# Editing a minibinder against ribosomal protein uL23

The target is large ribosomal subunit protein uL23 from *Gluconobacter oxydans*.

Target sequence: MNAHKTAQNMSQEALYDVVRAPLITEKATLLSERNQVVFKVAPSATKPQIKAAVEKLFNVKVTGVNTLVQKGKVKRVKGRPGRRSDIKKAYVQLAEGQSIDLTAKLG

Starting binder: SEKMEKKLKRILKILKKMRRISRYYYRKIKRELKKGKKNPKKIIEYIISYKFNMTLHIKFIKDVLNE

In silico complex, binder last:
Amino acid sequence: MNAHKTAQNMSQEALYDVVRAPLITEKATLLSERNQVVFKVAPSATKPQIKAAVEKLFNVKVTGVNTLVQKGKVKRVKGRPGRRSDIKKAYVQLAEGQSIDLTAKLG
Amino acid sequence: SEKMEKKLKRILKILKKMRRISRYYYRKIKRELKKGKKNPKKIIEYIISYKFNMTLHIKFIKDVLNE
Repeated sequence: MNAHKTAQNMSQEALYDVVRAPLITEKATLLSERNQVVFKVAPSATKPQIKAAVEKLFNVKVTGVNTLVQKGKVKRVKGRPGRRSDIKKAYVQLAEGQSIDLTAKLG
Repeated sequence: SEKMEKKLKRILKILKKMRRISRYYYRKIKRELKKGKKNPKKIIEYIISYKFNMTLHIKFIKDVLNE
């Protein structure tokens, strides 16, 4: 339903809520060598919204975004039924010569 | 003034969100430490995510202050 909203219309609060966590693993390090960064993102975030958020938050140019939804499984926890929340990952391709330093470049 | 009061209300909302995030990561790390076979990579991931979130919301507070 919100596929027609552009990233230009996102509130400041919404922008800061799109990117939830970086995924810094050995595979993410190898992707960083190829100018890719992986984030856990809000499940409702679209590819254009993710691109806009990353570009504005980190002052970089993004050339591509691919998303993957990892579905939660139904599991009983302490005798009650429940489902783990879905996890949406975004593989963000940065333009040549661009990088993100997650400790220094949030300014 | 009314302008400063609005800024302080927004900053308070951001601080409350940061408190909820801190509580979330504290719980995640405590649960991992209670496991019989601990996963140090998972703990490192939680710490990195916590630092990322705190840095991001500090940037948000700075943006509000500079309006």

Nothing here is measured: all structures and effects on binding are computed predictions.

## Mutant 1

Q: In the binder's second helix, Phe52 rests against target Val19, Arg20, Ala21, Pro22, Phe39 and Phe58. Thr55 touches target Leu106, and Asp63 hydrogen-bonds to target Tyr16. How does p.Phe52Tyr/p.Thr55Ile/p.Asp63Tyr fare?

A: It underperforms the starting design in silico. No reliable binding pose emerges. Tyr52's hydroxyl may suit the largely nonpolar patch poorly, though any of the edits could be responsible.

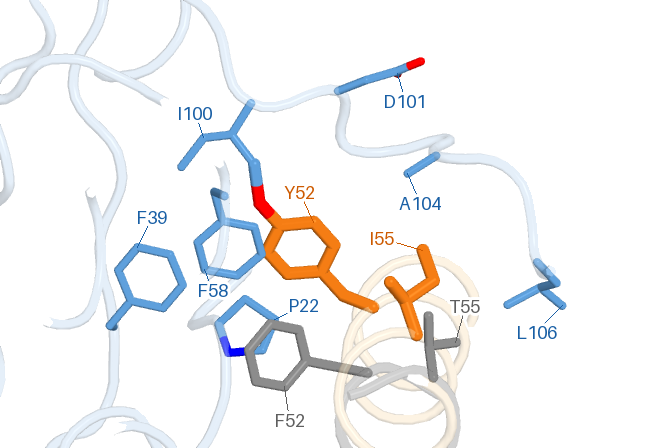
Edits p.Phe52Tyr/p.Thr55Ile near target Pro22, Phe39, Phe58 and Leu106, with old side chains gray, new ones orange and target residues blue. These views use one predicted model apiece and draw its polar contacts as dashes; the discussion ignores those that don't recur across predictions.

## Mutant 2

Q: Binder Phe52 covers the target's Val19–Pro22 stretch, while Phe60 lies against target Gln12, Glu13 and Tyr16. What does p.Phe52Met/p.Phe60Met do?

A: It is predicted to weaken binding, and the binder's placement becomes uncertain. Flexible methionines may pack less firmly than the rings they replace.

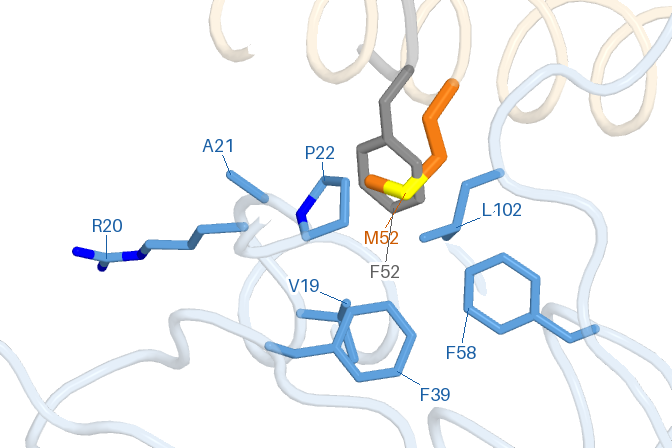
Edit p.Phe52Met beside target Val19–Pro22, Phe39 and Phe58.

## Mutant 3

Q: Binder Glu45 has no steady partner, Ile48 grazes target Pro22 and Ile24, and Leu56 meets target Tyr16 and Leu57. What follows from p.Glu45Met/p.Ile48Lys/p.Leu56Ile?

A: The combination is predicted to be very damaging. Without a dependable pose, charge at 48 and altered branching at 56 are only possible causes.

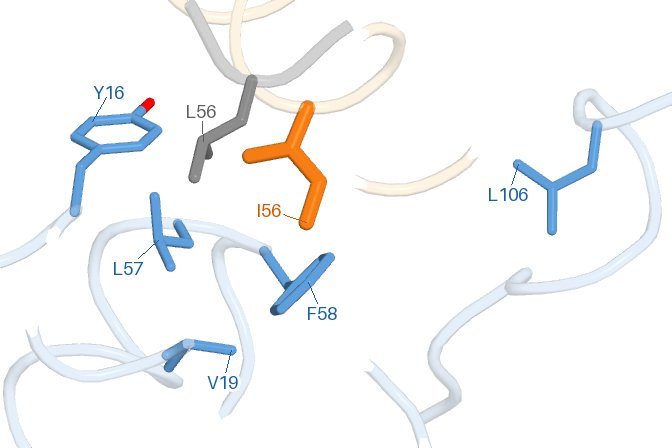
Edit p.Leu56Ile near target Tyr16, Val19 and Leu57.

## Mutant 4

Q: Binder His57 lacks a steady contact, and Asp63 hydrogen-bonds to target Tyr16. How does p.His57Gln/p.Asp63Glu compare?

A: It outperforms the start in silico and becomes the best design so far. Gln57 brushes target Tyr16, while Glu63 packs against it and hydrogen-bonds to both it and target Gln12. Glutamate's extra reach plausibly helps, although neither edit is tested alone.

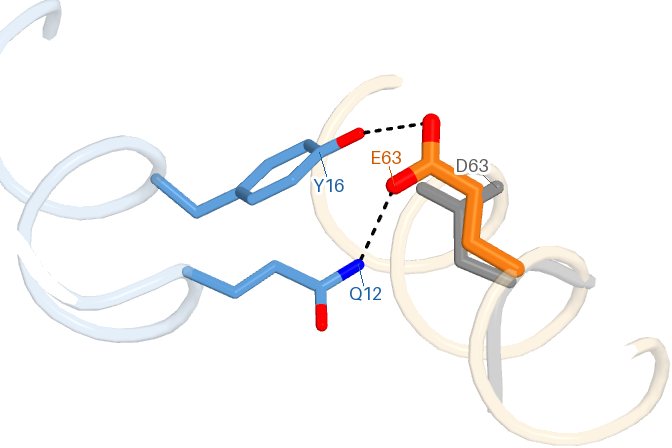
Edit p.Asp63Glu with target Gln12 and Tyr16.

## Mutant 5

Q: Arg10, in the binder's first helix, hydrogen-bonds to target Gln12 and forms a salt bridge with Glu13. Binder Phe60 touches both, plus target Tyr16. What about p.Arg10Phe/p.Phe60Pro?

A: Binding is predicted to weaken sharply, with no trustworthy pose. Phenylalanine cannot replace arginine's polar bonds, and proline probably distorts the second helix.

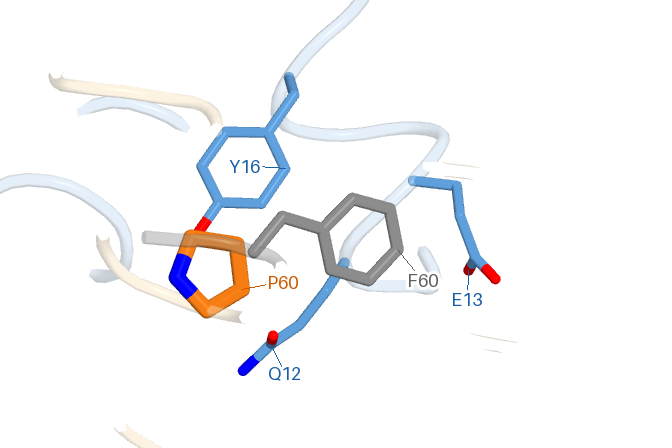
Edit p.Phe60Pro facing target Gln12, Glu13 and Tyr16.

## Mutant 6

Q: Binder Lys17 forms a salt bridge with target Asp17, while Arg31 sits near the target's similarly charged Lys75 and Arg84. What is the effect of p.Lys17Arg/p.Arg31Tyr?

A: The pair is predicted to be harmful. Arg17 only skims target Glu13 and Tyr16, and Tyr31 finds no lasting partner. Losing the bridge may outweigh any relief from repulsion.

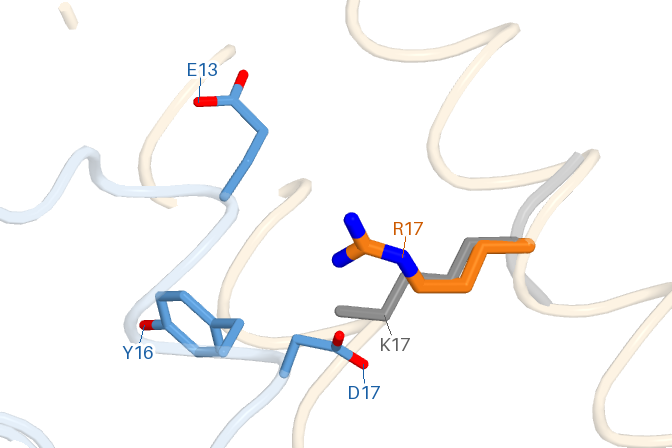
Edit p.Lys17Arg near target Glu13, Tyr16 and Asp17.

## Mutant 7

Q: Binder Glu2 makes no steady contact, and Phe60 leans on target Gln12, Glu13 and Tyr16. How does p.Glu2Lys/p.Phe60Leu perform?

A: In silico, it underperforms the best design so far. Leu60 keeps the same partners, and binder Glu63 gains a salt bridge to target Lys56, so the contacts do not explain the result.

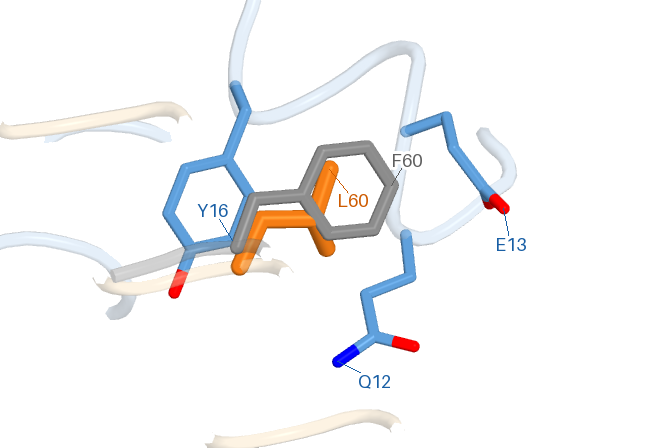
Edit p.Phe60Leu beside target Gln12, Glu13 and Tyr16.

## Mutant 8

Q: With binder Thr55 against target Leu106 and Phe60 against target Gln12, Glu13 and Tyr16, what does p.Thr55Ala/p.Phe60Asn do?

A: It is predicted to be highly damaging. Ala55 still touches Leu106. Asn60 touches Tyr16 and hydrogen-bonds to Gln12, which loses its bond to binder Arg10. Small, polar asparagine probably covers this target helix poorly.

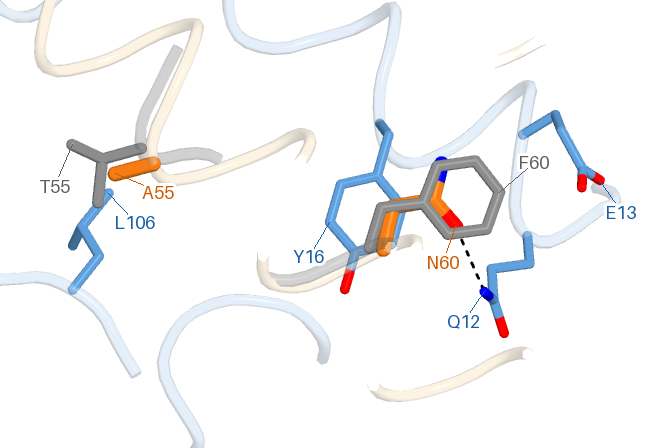
Edits p.Phe60Asn/p.Thr55Ala with target Gln12, Glu13, Tyr16 and Leu106.

## Mutant 9

Q: Binder Lys17 pairs with target Asp17, and Phe52 occupies the patch around target Pro22 and Phe58. What happens with p.Lys17Asn/p.Phe52Asp?

A: It underperforms heavily in silico and has no convincing pose. Burying aspartate in a nonpolar patch is likely costly, and asparagine cannot form the salt bridge.

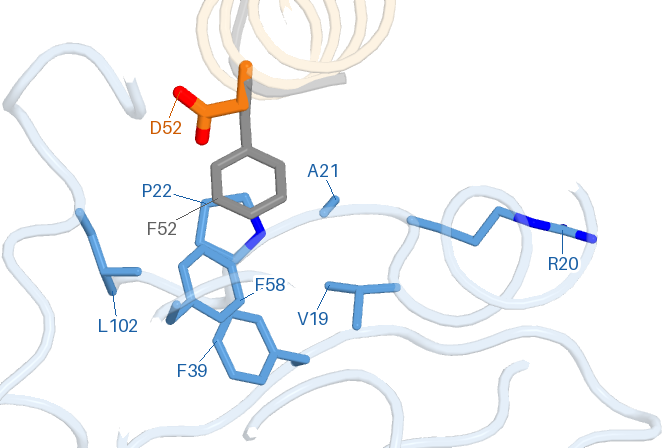
Edit p.Phe52Asp, overlaid on the earlier design's pose, near target Val19–Pro22, Phe39 and Phe58.

## Mutant 10

Q: Binder Leu56 grazes target Tyr16 and Val19, Gln57 brushes that tyrosine, and Glu63 hydrogen-bonds to target Gln12 and Tyr16. How does p.Leu56Pro/p.Gln57His/p.Glu63Lys fare?

A: These edits are predicted to weaken binding greatly, leaving the pose unresolved. Proline may kink the helix, and Lys63 may repel target Lys56.

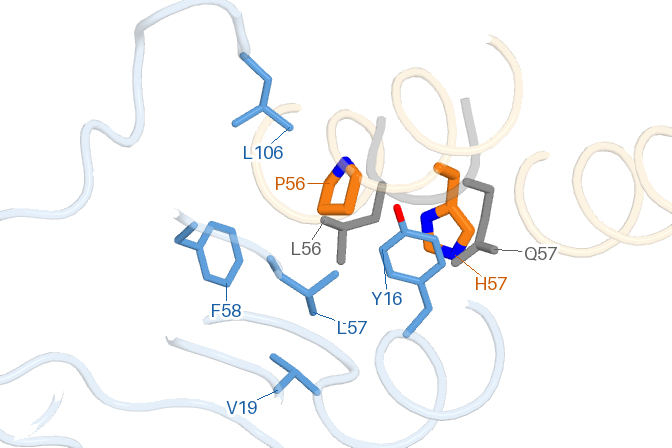
Edits p.Leu56Pro/p.Gln57His near target Tyr16, Val19 and Leu57.

## Mutant 11

Q: Binder Asn53 hydrogen-bonds to the backbone of target Arg20, and Lys59 rests on target Tyr16. What comes of p.Asn53Arg/p.Lys59Arg?

A: The pair is predicted to strengthen binding, and both edits carry forward. Arg53 forms a salt bridge with target Asp17 and lies against target Arg20 despite their like charges. Arg59 touches target Tyr16 and Leu57 and hydrogen-bonds to the target backbone at Lys56 and Leu57. Binder Ser49 now bonds to Arg20's backbone. Arginine's reach and multiple hydrogen-bond donors may help at either position.

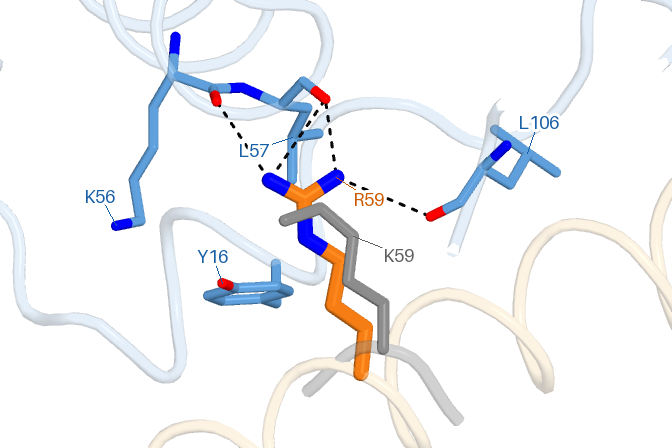
Edit p.Lys59Arg with target Tyr16, Lys56 and Leu57.

## Mutant 12

Q: Binder Arg53 pairs with target Asp17, Leu56 touches target Leu57, and Phe60 covers target Gln12, Glu13 and Tyr16. What about p.Arg53Glu/p.Leu56Val/p.Phe60Lys?

A: It is predicted to be very harmful, and no reliable complex emerges. Glu53 may repel Asp17, while the other edits probably reduce nonpolar packing.

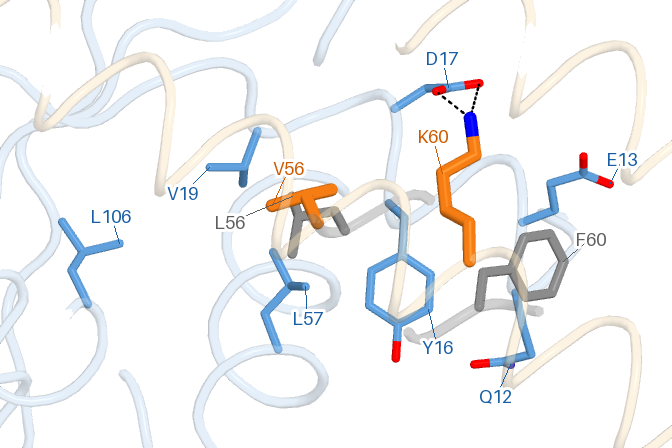
Edits p.Phe60Lys/p.Leu56Val near target Gln12, Glu13, Tyr16 and Leu57.

## Mutant 13

Q: Binder Arg53 and Glu63 form salt bridges with target Asp17 and Lys56, respectively, and Arg59 bonds to the target backbone. How does p.Arg53Gln/p.Arg59Lys/p.Glu63Asp compare?

A: It underperforms in silico. Gln53 bonds to the target backbone at Val19 and Arg20, and Lys59 and Asp63 still contact target Tyr16. Losing both bridges and Arg59's backbone bonds seems to outweigh a new bridge between binder Lys41 and target Glu26.

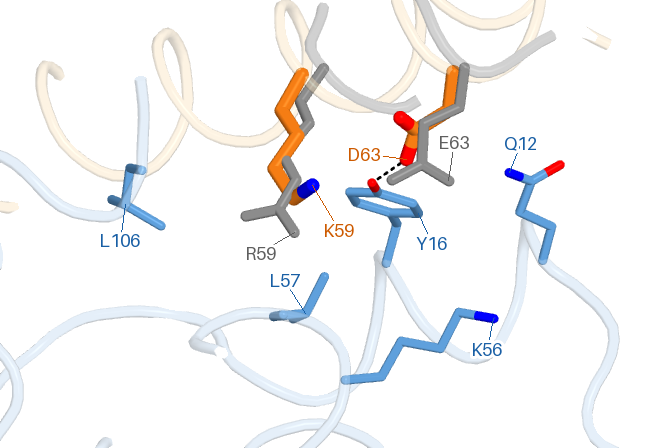
Edits p.Arg59Lys/p.Glu63Asp beside target Gln12, Tyr16, Lys56 and Leu57.

## Mutant 14

Q: Binder Leu56 meets target Leu57, and Glu63 engages target Tyr16 and Lys56. What does p.Leu56Phe/p.Glu63Gln do?

A: It is predicted to weaken binding. Phe56 reaches target Val19, Leu57 and Phe58, and Gln63 hydrogen-bonds to target Gln12 and Tyr16. However, the Lys56 salt bridge disappears and binder Arg59 stops packing against Tyr16. Either the lost charge or the added bulk could be responsible.

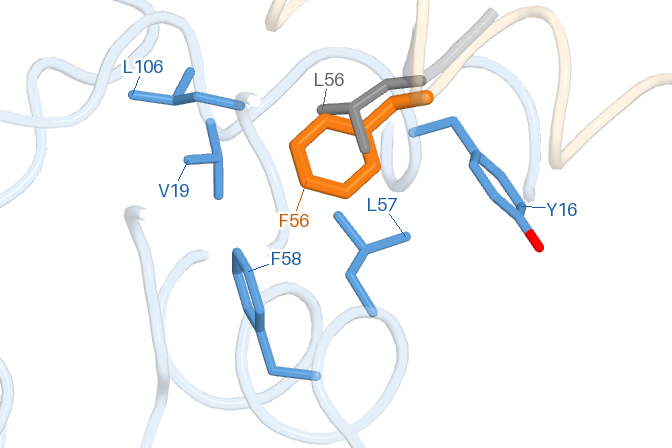
Edit p.Leu56Phe among target Tyr16, Val19, Leu57 and Phe58.

## Mutant 15

Q: Binder Phe52 contacts target Val19–Pro22, Phe58 and Leu106, while Glu63 bonds to target Tyr16 and Lys56. What follows from p.Phe52Asn/p.Glu63Pro?

A: The mutant underperforms by a wide margin in silico and cannot be placed confidently. It likely sacrifices both aromatic packing and polar bonds.

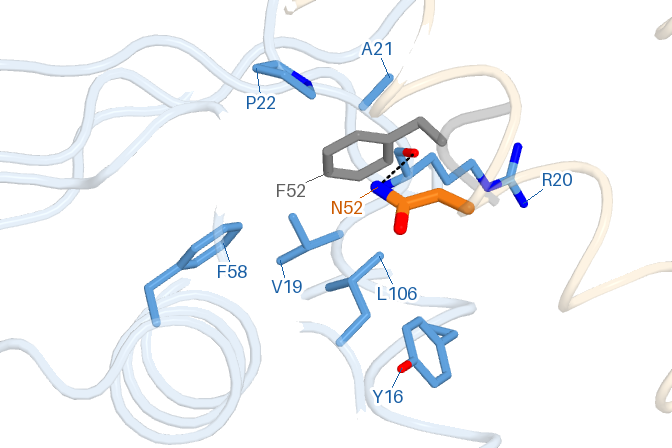
Edit p.Phe52Asn near target Val19–Pro22, Phe58 and Leu106.

## Mutant 16

Q: Binder Ser49 bonds to target Arg20's backbone, Thr55 touches target Leu106, and Phe60 meets target Gln12, Glu13 and Tyr16. How does p.Ser49Ala/p.Thr55Lys/p.Phe60Leu perform?

A: The combination is predicted to be advantageous and becomes the best design so far. Ala49 and Lys55 only graze the target, Leu60 keeps phenylalanine's partners, and binder Arg59 gains a hydrogen bond to target Tyr16. That bond may contribute, but no single edit earns the credit, and Leu60 also appears in the underperforming mutant 7.

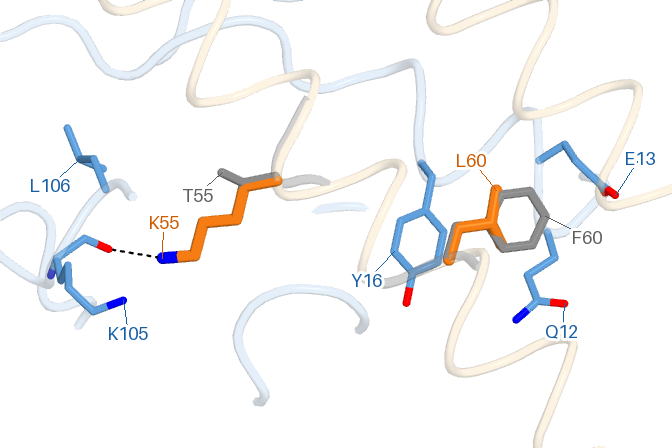
Edits p.Phe60Leu/p.Thr55Lys with target Gln12, Glu13, Tyr16 and Leu106.

## Mutant 17

Q: Binder Lys55 skims target Leu106, Arg59 bonds to target Tyr16 and the Lys56–Leu57 backbone, and Leu60 touches target Gln12, Glu13 and Tyr16. What happens with p.Lys55His/p.Arg59Ile/p.Leu60Val?

A: Binding is predicted to weaken greatly. His55 bonds to target Lys105's backbone, but Ile59 merely rests on Tyr16, Val60 falls short of Gln12, and binder Arg10 loses its bond to Gln12. The missing hydrogen bonds are a likely cause.

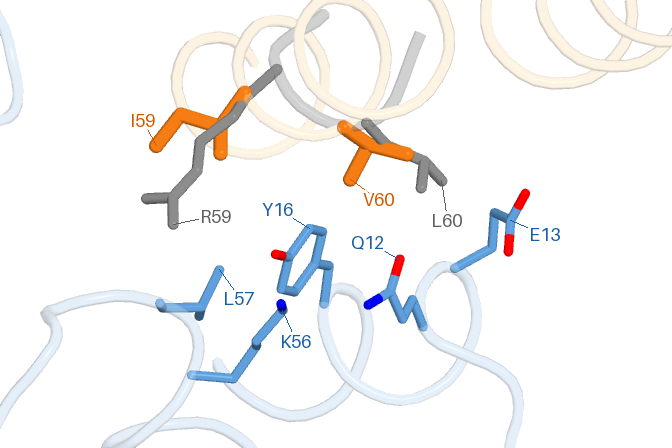
Edits p.Arg59Ile/p.Leu60Val near target Gln12, Glu13, Tyr16, Lys56 and Leu57.

## What this target wants

Mutant 16 is the overall best and far outperforms the start in silico. It carries p.Ser49Ala/p.Asn53Arg/p.Thr55Lys/p.His57Gln/p.Lys59Arg/p.Phe60Leu/p.Asp63Glu.

Final binder: SEKMEKKLKRILKILKKMRRISRYYYRKIKRELKKGKKNPKKIIEYIIAYKFRMKLQIRLIKEVLNE

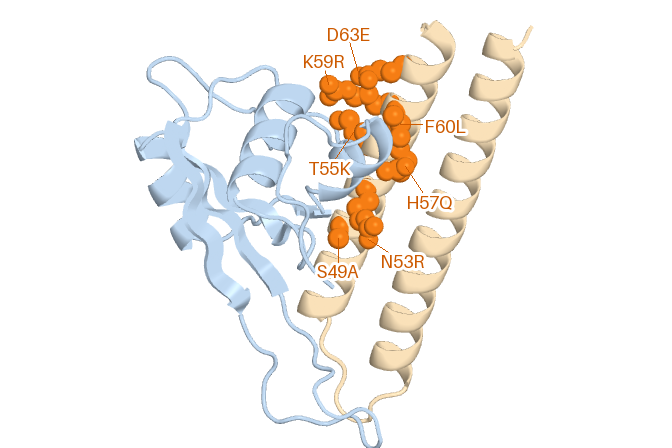
The final complex, with the target pale blue, the binder pale orange and side chains that differ from the start as orange spheres.

Every mutant combines edits, so preferences at single positions are inferences. The predictions favor a nonpolar strip on the binder's second helix: phenylalanine at 52 against target Val19–Pro22 and Phe58, leucine at 56 against target Tyr16 and Leu57, and leucine or phenylalanine at 60 over target Gln12, Glu13 and Tyr16.

Around that strip, they favor long, charged side chains. Binder Arg10 engages target Gln12 and Glu13, while binder Lys17 and Arg53 pair with target Asp17. Binder Arg59 bonds to target Tyr16 and the Lys56–Leu57 backbone, and binder Glu63 reaches target Gln12, Tyr16 and Lys56.

They disfavor designs that put proline in the second helix, place polar or charged residues at 52 or 60, or give up those salt bridges and Arg59's hydrogen bonds.